Replacements in a nanobody designed against RnfG

Target, electron transport complex protein RnfG from Bacteroidales (possibly a single domain): MPEKKEITICLGSSCFARGNKKTLQVIQKFIQDHNLEQHVFFHGGHCFGHCEKAPILRINKRIYEQVDSLNVIDILSDEFEGYY

Starting nanobody, numbered sequentially along the chain: QVQLVESGGGLVQSGDSLRLSCTASGRLSGYLGLGWYRQAPGKRRELVADIGLFGNTLYADSVKGRFTISRDNTKDTVYLQMNSLKPEDTAVYYCNAISLEDVGEYWGKGTQVTVSS

Co-folded model of the target and the binder:
């Protein structure tokens, strides 16, 4: 049984202003489209480093930098390989 | 714009229970995170409990099994049921909400919880 993933997106004010809303919607849609809700804790959090590398997405212990609405799809596909 | 108002804090004895409430003054129709943090004197603010976008919950290890976070979306209210309270739970408890609609983070003013031995 696949383990639950914690997905955290950075919430610095300048981090949020960098288009995170569209990225949030893509993440939400990806999880819903693949029926992954039971496997995901998706929430906002604080920056894990310098906001100059924002947007930052953390999935469990893995950190992804300069995440946008396009590259997040590849990240999610990799992370959830075998879940759907 | 969302404003958050906490209530339910107070002075109790070790082993007692308290229920904290956090009510949004504006409509909070969607959230990426909705939860409670606490800060004891001289310590950093720490996460206590959080409800994610899809309803899964996360708890600090120090409160697992004793605290329960829940929400009532019809009242735009989140609750923290705190059972088996200990002196180390003494802190100011802050409500935190992250609105999906305006992509903003909101904090309450805090409510004091004091647990005497």
């Amino acid at each position: 049984m696949p383990e639950k993933k914690e997905i955290t997106i950075c919430l610095g004010s300048s981090c949020f202003a960098r288009g995170n809303k569209k990225t949030l919607q893509v993440i939400q849609k990806f999880i819903q489209d693949h029926n992954l809700e039971q496997h995901v804790f998706f929430h906002g959090g604080h920056c894990f480093g310098h906001c100059e590398k924002a947007p930052i997405l953390r999935i469990n212990k893995r950190i992804y930098e300069q995440v946008d609405s396009l590259n997040v799809i590849d990240i999610l596909s990799d992370e959830f390989e075998g879940y759907y | 714009q969302v404003q958050l108002v906490e209530s339910g804090g107070g002075l109790v004895q070790s082993g007692d229970s308290l229920r904290l409430s956090c009510t949004a003054s504006g409509r909070l129709s969607g959230y990426l995170g909705l939860g409670w943090y606490r800060q004891a004197p001289g310590k950093r603010r720490e996460l206590v409990a959080d409800i994610g976008l899809f309803g899964n919950t996360l708890y600090a290890d120090s409160v697992k099994g004793r605290f329960t976070i829940s929400r009532d979306n019809t009242k735009d209210t989140v609750y923290l049921q705190m059972n088996s309270l200990k002196p180390e739970d003494t802190a100011v408890y802050y409500c935190n909400a992250i609105s999906l609609e305006d992509v903003g983070e909101y904090w309450g003013k805090g409510t004091q919880v004091t647990v005497s031995s």

All structures and effects were predicted computationally, and none was measured by experiment.

(1) Predicted binding after Leu32→Arg, Ile98→Leu and Glu105→Thr deteriorated sharply. In the starting design, Leu32 of CDR1 lay against target Leu24, Phe42, His43 and Gly44, and Ile98 of CDR3 against target Leu11, Phe16 and Gly44, while Glu105 was peripheral. The variant could not be placed reliably, perhaps because arginine brought a charge into a largely nonpolar patch.

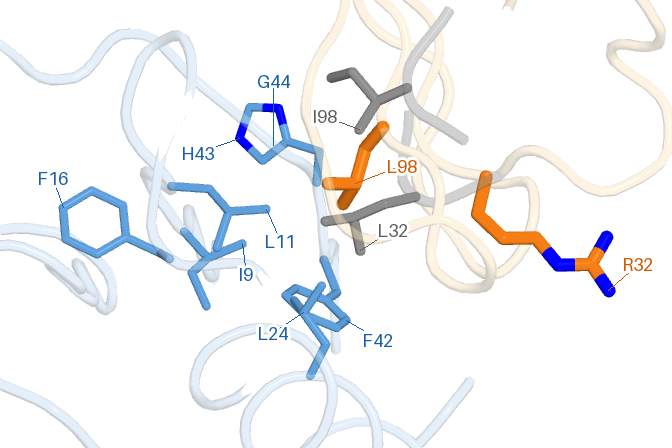
Leu32→Arg and Ile98→Leu near target Leu11, Phe16, Leu24 and Phe42, with old side chains gray, new ones orange and target residues blue. Dashes in these pictures mark polar contacts in a single prediction; the text follows the consensus of the predictions, so the two can differ.

(2) With Leu32→Phe, Ile51→Leu and Leu53→Tyr, computed affinity was reduced. Leu53 of CDR2 had contacted target Gln28 and Phe42, forming a main-chain hydrogen bond with the latter, whereas Ile51 only grazed target Phe41. No dependable binding mode emerged; the aromatic rings may have been too bulky for the leucine sites.

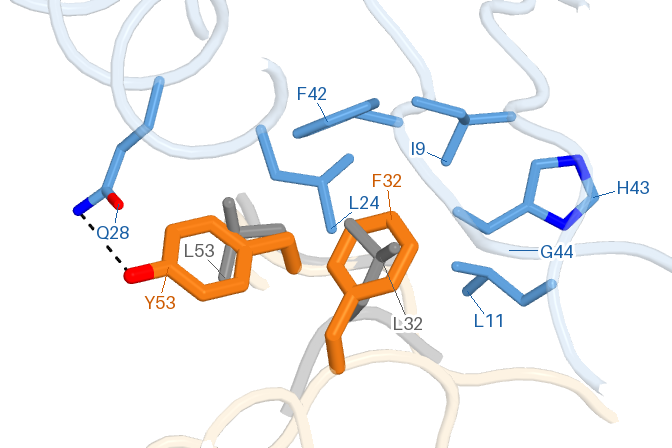
Leu32→Phe and Leu53→Tyr near target Leu24, Gln28 and Phe42.

(3) When Asn56→Gly and Val103→Leu were modeled, the complex was stabilized. In CDR2, Gly56 gave up the asparagine's hydrogen bond to the target Val40 backbone and most of its contact with target Phe41. In CDR3, Val103 had rested on target Phe16 and Lys21, and Leu103 retained Lys21. These contacts did not explain the gain. The variant became the parent.

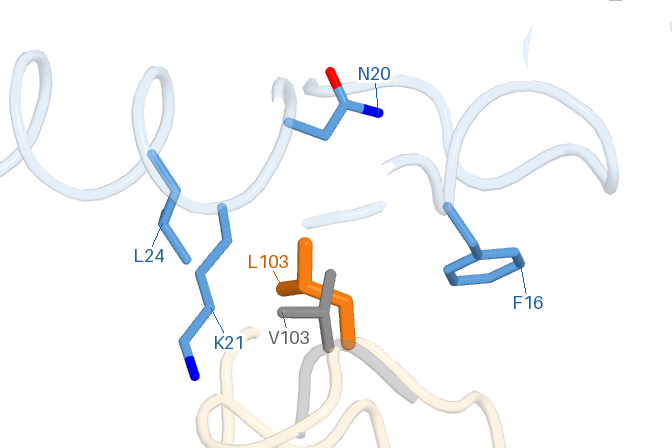
Val103→Leu near target Phe16 and Lys21.

(4) The variant carrying Leu53→Ile, Leu58→Arg and Ile98→Val was predicted to bind worse than the parent. Leu58 of CDR2 had covered target Phe41, Leu53 had met target Gln28 and Phe42, and Ile98 target Leu11 and Gly44. Altered branching, an added charge or a shorter side chain could each have disturbed this packing, but the model was too uncertain to distinguish them.

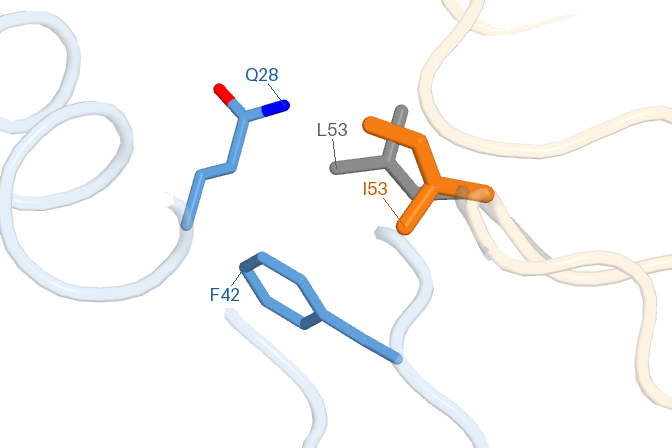
Leu53→Ile beside target Gln28 and Phe42.

(5) Modeled binding after Leu32→Tyr, Asp50→Glu and Leu100→His deteriorated. Tyr32 kept the leucine's partners except target Gly44, and Glu50 in CDR2 preserved the aspartate's hydrogen bond to target His43. His100 in CDR3 exchanged packing on target Leu24 for a hydrogen bond to target Gln28. Although binder Leu103 now reached target Leu24, the new contacts apparently did not compensate.

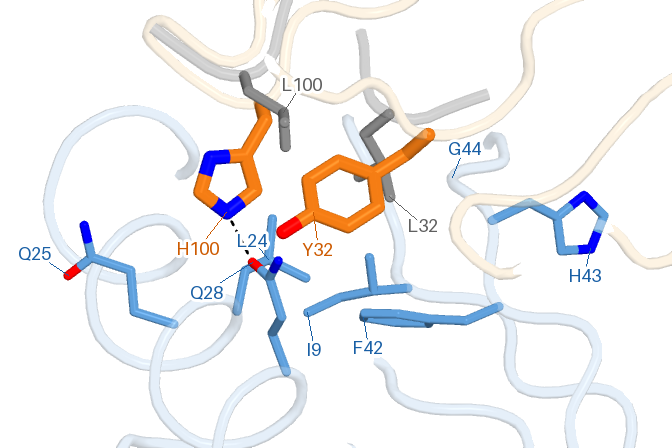
Leu32→Tyr and Leu100→His near target Leu24, Gln28 and Phe42.

(6) After Phe54→His alone, predicted affinity was greatly reduced. Phe54 of CDR2 had nestled among target Gln28, Ile31 and Gln32 on a helix, together with Glu37, Val40 and Phe42. The histidine variant had no credible binding mode, suggesting that a smaller, more polar ring could not substitute for phenyl at this site.

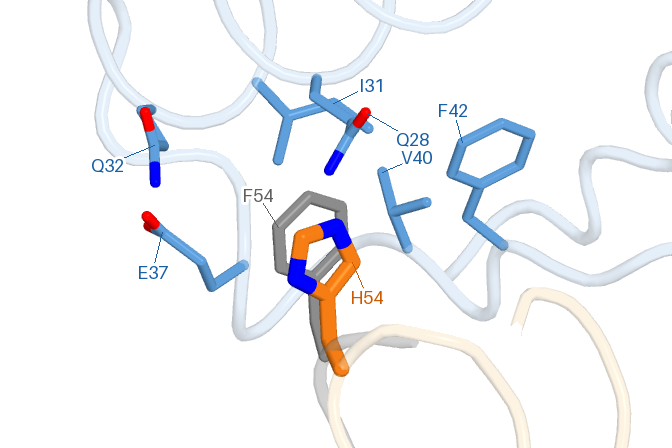
Phe54→His among target Gln28, Ile31, Val40 and Phe42.

(7) Modeling Leu58→Gly stabilized the complex. Glycine scarcely reached target Phe41, on which the leucine had lain, and binder Asp50 also lost its packing there, while binder Leu103 gained target Leu24. The side chain at 58 thus seemed dispensable, and its removal may have let the nanobody settle differently. This variant became the parent.

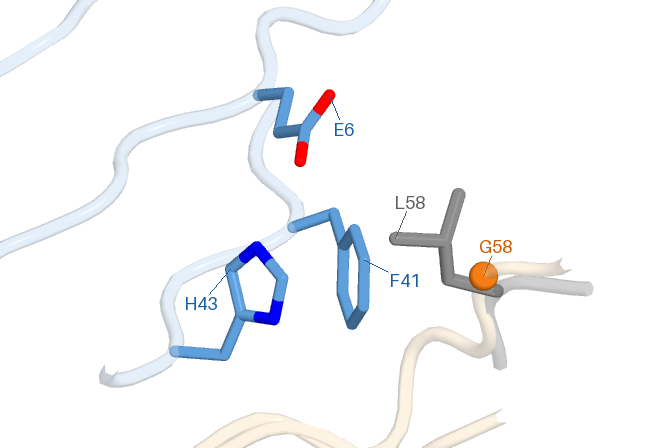
Leu58→Gly near target Glu6, Phe41 and His43.

(8) Relative to the parent, Gly52→Tyr gave far worse predicted binding. Gly52 of CDR2 had skimmed the target strand at Phe41, Phe42 and His43. The variant could not be positioned with confidence, probably because so close an approach left no room for a side chain.

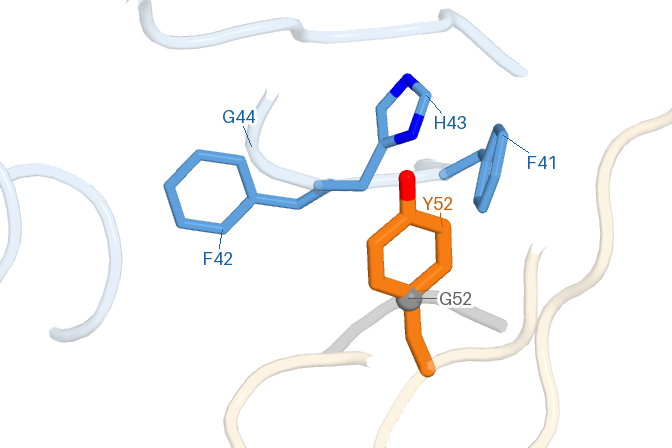
Gly52→Tyr laid onto the parent's pose, beside target Phe41, Phe42 and His43.

(9) Computed binding after Leu53→Lys remained comparable. Lysine lost target Gln28 but kept both the packing and the main-chain hydrogen bond with target Phe42, so the backbone presumably mattered more than the leucine itself. Elsewhere, binder Asp50 regained target Phe41 and binder Leu32 lost target Gly44. The parent was retained.

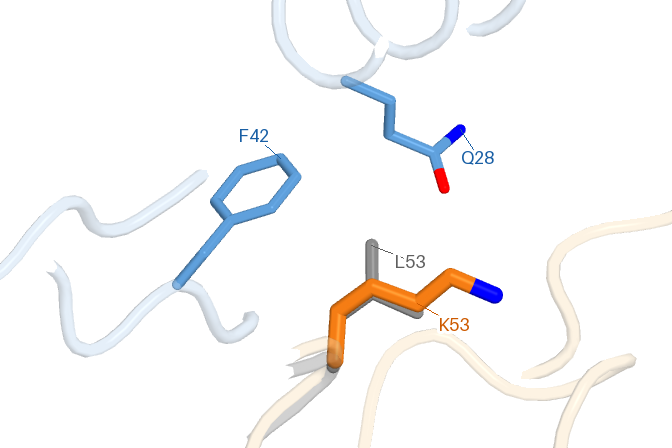
Leu53→Lys beside target Gln28 and Phe42.

(10) With Asp50→Tyr, Ile51→Leu and Leu103→Phe, expected affinity was reduced. Tyr50 touched target His43 without the aspartate's hydrogen bond, and position 51 remained marginal. Phe103 met target Phe16, Lys21 and Leu24, as leucine had, but the backbone hydrogen bond between binder Glu101 and target Lys21 disappeared. Either lost bond could have contributed.

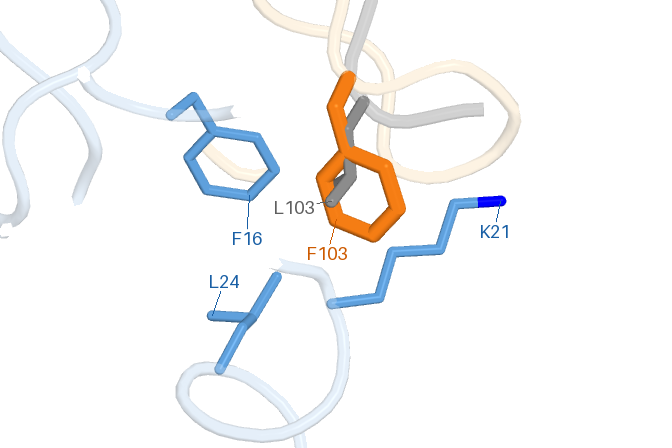
Leu103→Phe against target Phe16, Lys21 and Leu24.

(11) When Thr57→Trp was modeled, the stability of the complex was essentially unaffected. Both residues at this CDR2 position only brushed target Phe41, so the large ring evidently found little to bury. Binder Ile98 lost target Gly44, and binder Leu103 lost target Leu24. The replacement was not kept.

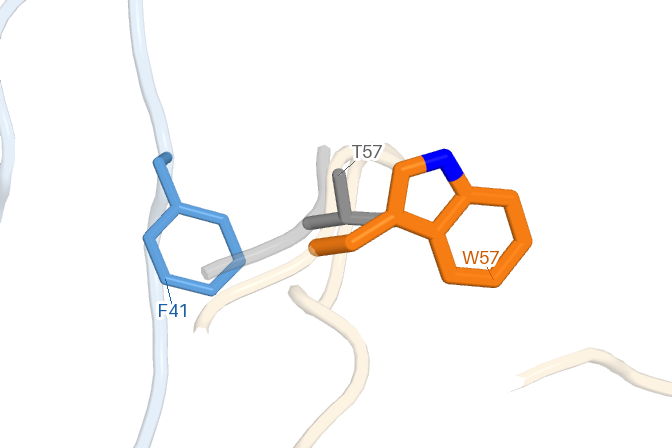
Thr57→Trp near target Phe41.

(12) The combination of Leu32→Asn and Phe54→Ile was predicted to be far worse than the parent. Leu32 had packed between target Leu24 and the Phe42–Gly44 strand, with a main-chain hydrogen bond to Gly44, and Phe54 had occupied the site around target Ile31. No reliable complex was obtained, plausibly because one hydrophobic anchor became polar and the other lost its ring.

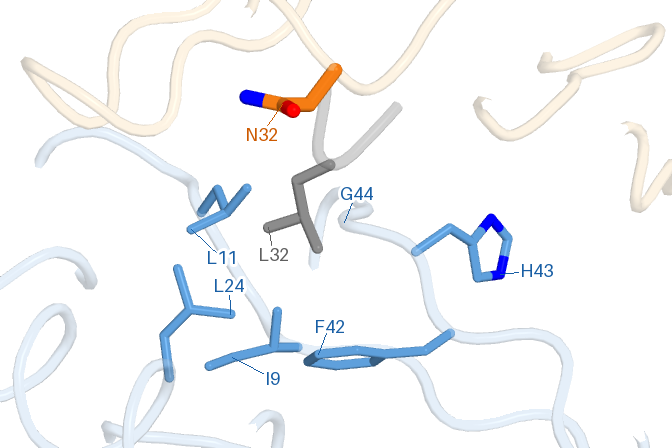
Leu32→Asn laid onto the parent's pose, near target Leu24, Phe42 and Gly44.

(13) Predicted binding after Gly33→Asn, Gly56→Ser and Asp102→Thr improved. Gly33 of CDR1 had made no persistent contact, whereas Asn33 lay on target His43 and hydrogen-bonded to the target Gly44 backbone. Ser56 turned a glancing approach into hydrogen bonds with target Lys4 and the Val40 backbone, plus packing on Phe41, which binder Asp50 also regained. Position 102 stayed out of steady contact. The new polar bonds offered a likely explanation, although no replacement was isolated. All three were carried into the new parent.

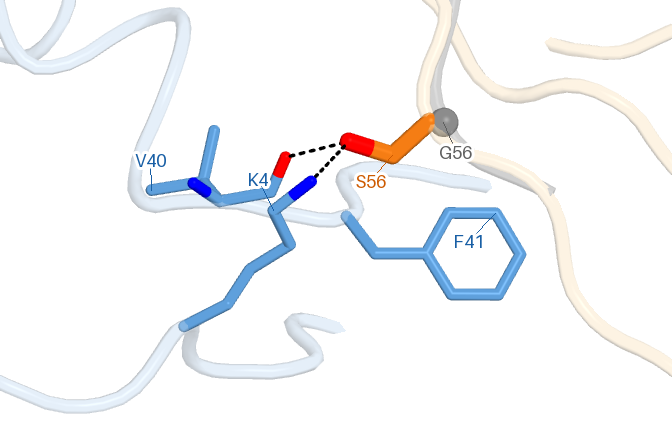
Gly56→Ser beside target Lys4, Val40 and Phe41.

(14) After Asp50→Ser, Phe54→Trp and Gly58→Glu, computed affinity was strongly reduced. Ser50 lost the hydrogen bond to target His43, and Glu58, though packed on target Phe41, brought its negative charge close to target Glu6. Trp54 kept the phenylalanine's partners, but its bulk may have displaced the loop, since binder Leu53 lost both its hydrogen bond and packing with target Phe42. Binder Ile98 also left target Gly44.

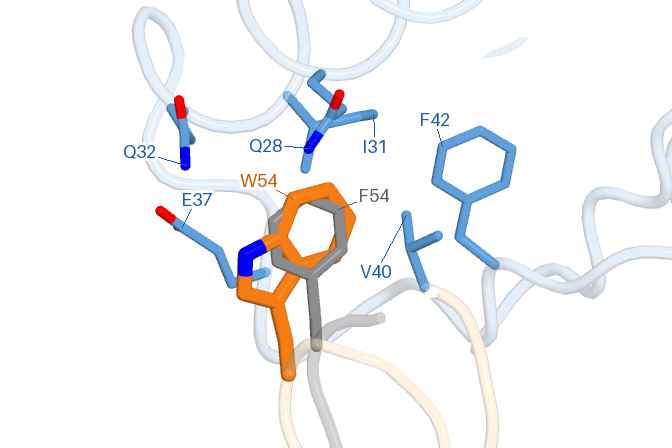
Phe54→Trp among target Gln28, Ile31, Val40 and Phe42.

(15) Modeling Leu32→Arg, Gly52→Glu and Leu103→Ile greatly destabilized the complex, and its geometry was uncertain. Leu103 had contacted target Phe16, Asn20 and Lys21. Its replacement was conservative, so the likelier causes were the charged side chains at the Leu32 site, by target Leu24 and Phe42, and at the close approach of Gly52 to the target strand.

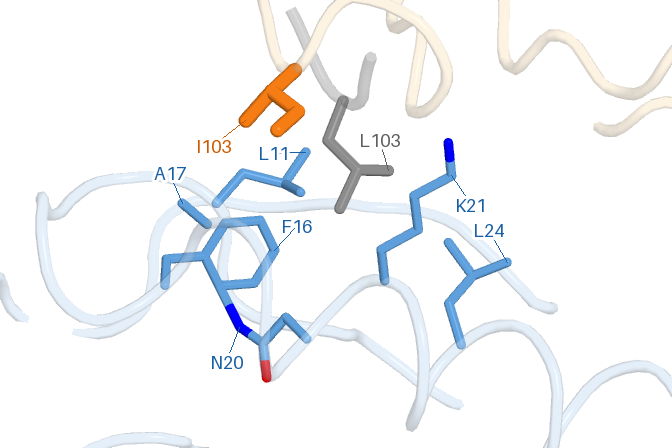
Leu103→Ile laid onto the parent's pose, near target Phe16, Asn20 and Lys21.

(16) Against the parent, Asn33→Ser with Asp50→Tyr was far worse in predicted binding. Ser33 reproduced the asparagine's contacts with target His43 and Gly44. Tyr50 packed on target Phe41 and His43 but again lacked the hydrogen bond to His43. That pointed to position 50, without excluding a cost from the smaller serine.

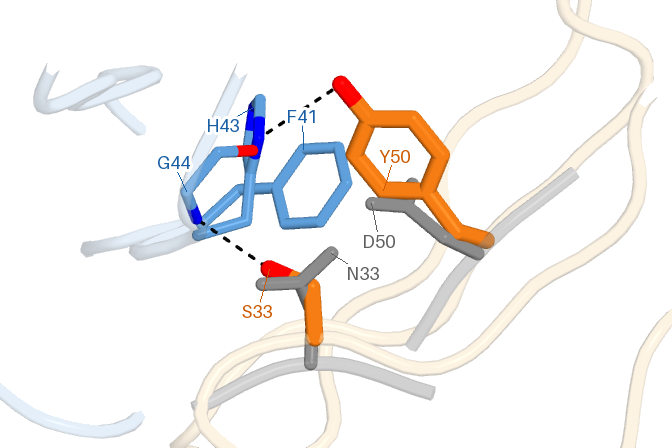
Asn33→Ser and Asp50→Tyr near target Phe41, His43 and Gly44.

(17) Modeled binding after Asn33→Arg, Ser56→Thr and Thr57→Asn deteriorated markedly. Arg33 and Thr56 kept the hydrogen bonds to the target backbone at Gly44 and Val40, respectively. However, Arg33 no longer lay on target His43, and Thr56 lost the bond to target Lys4, while position 57 stayed peripheral. The larger side chains at 33 and 56 may have fitted less well along the strand.

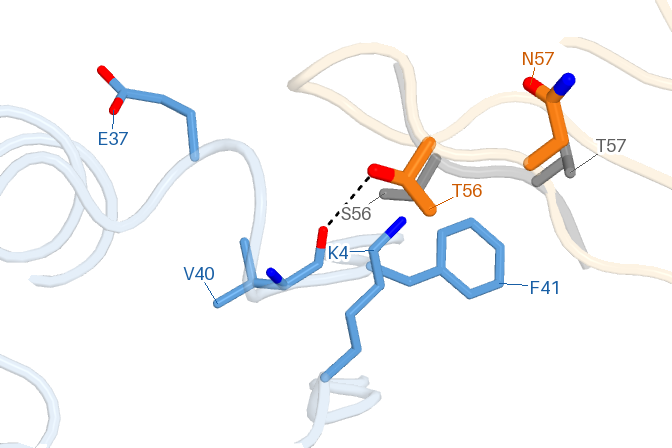
Ser56→Thr and Thr57→Asn near target Lys4, Val40 and Phe41.

(18) With Gly52→Ser, Thr57→Pro and Leu103→Tyr, predicted affinity was much reduced. Ser52 pressed on target Phe41, which Pro57 only grazed. Tyr103 traded target Asn20 for Leu24 and a hydrogen bond to Gln25. Meanwhile, binder Phe54 lost target Gln28, Ser56 lost its bond to target Val40, and Leu100 lost target Leu24, suggesting that the new side chains had shifted both loops.

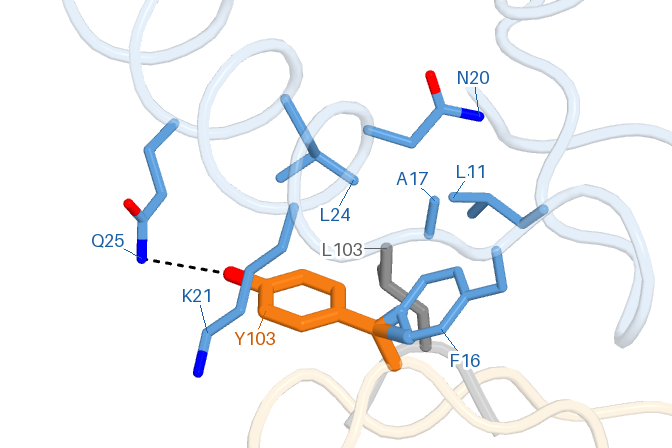
Leu103→Tyr near target Phe16, Lys21, Leu24 and Gln25.

(19) When Gly52→Asn, Ile98→Gln and Glu101→Tyr were modeled, the complex was strongly destabilized and no trustworthy arrangement remained. Asparagine probably crowded the target strand, and glutamine put a polar group where Ile98 had met target Leu11. Glu101 had bonded to target Lys21 through its backbone, leaving the effect of tyrosine unclear.

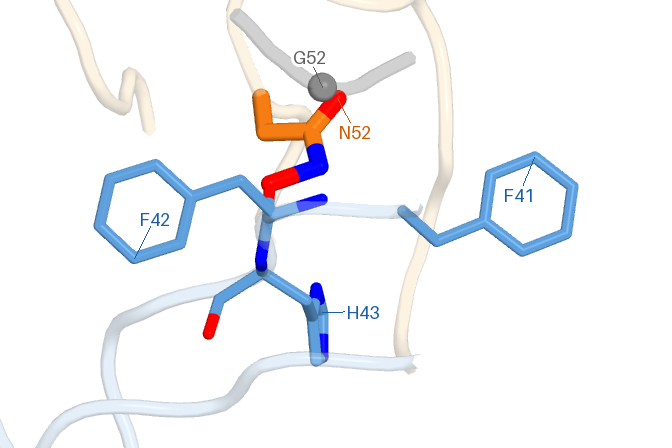
Gly52→Asn beside target Phe41, Phe42 and His43.

Variant 13 was the best overall, differing from the start by Gly33→Asn, Asn56→Ser, Leu58→Gly, Asp102→Thr and Val103→Leu. It was predicted to bind far better than the starting nanobody, with moderate confidence in the modeled interface.

Final sequence: QVQLVESGGGLVQSGDSLRLSCTASGRLSGYLNLGWYRQAPGKRRELVADIGLFGSTGYADSVKGRFTISRDNTKDTVYLQMNSLKPEDTAVYYCNAISLETLGEYWGKGTQVTVSS

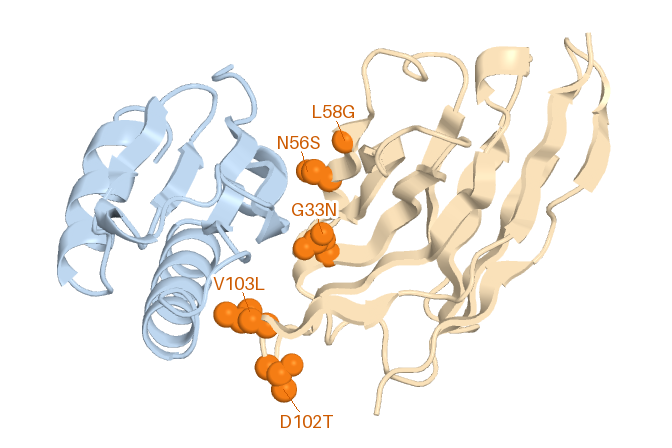
The final complex, with the target pale blue, the binder pale orange and side chains differing from the start as orange spheres.

The predictions favored a binder that followed the target's Val40–Gly44 strand and set hydrophobic side chains against the neighboring helix. Phe54 filled the site around target Ile31 and Phe42, Leu32 and Leu100 met target Leu24, Ile98 covered target Leu11, and Leu103 reached target Phe16 and Lys21. Compact polar residues suited the strand: Asn33 bonded to target Gly44, Asp50 to target His43, and Ser56 to target Lys4 and Val40. The binder backbone bonded to target Phe42 at position 53 and to target Lys21 at 101, and Glu105 bonded to target His46. Glycine was favored at 52 and 58, while Lys53 and Trp57 were tolerated.

The clearest changes to avoid, each modeled alone, were histidine at 54 and tyrosine at 52. Less certainly, because they were tested only in combinations, the predictions disfavored other side chains at 52 and 54, polar or aromatic residues at 32, replacement of Asp50 or Ile98, aromatic rings at 103, and a negative charge near target Glu6.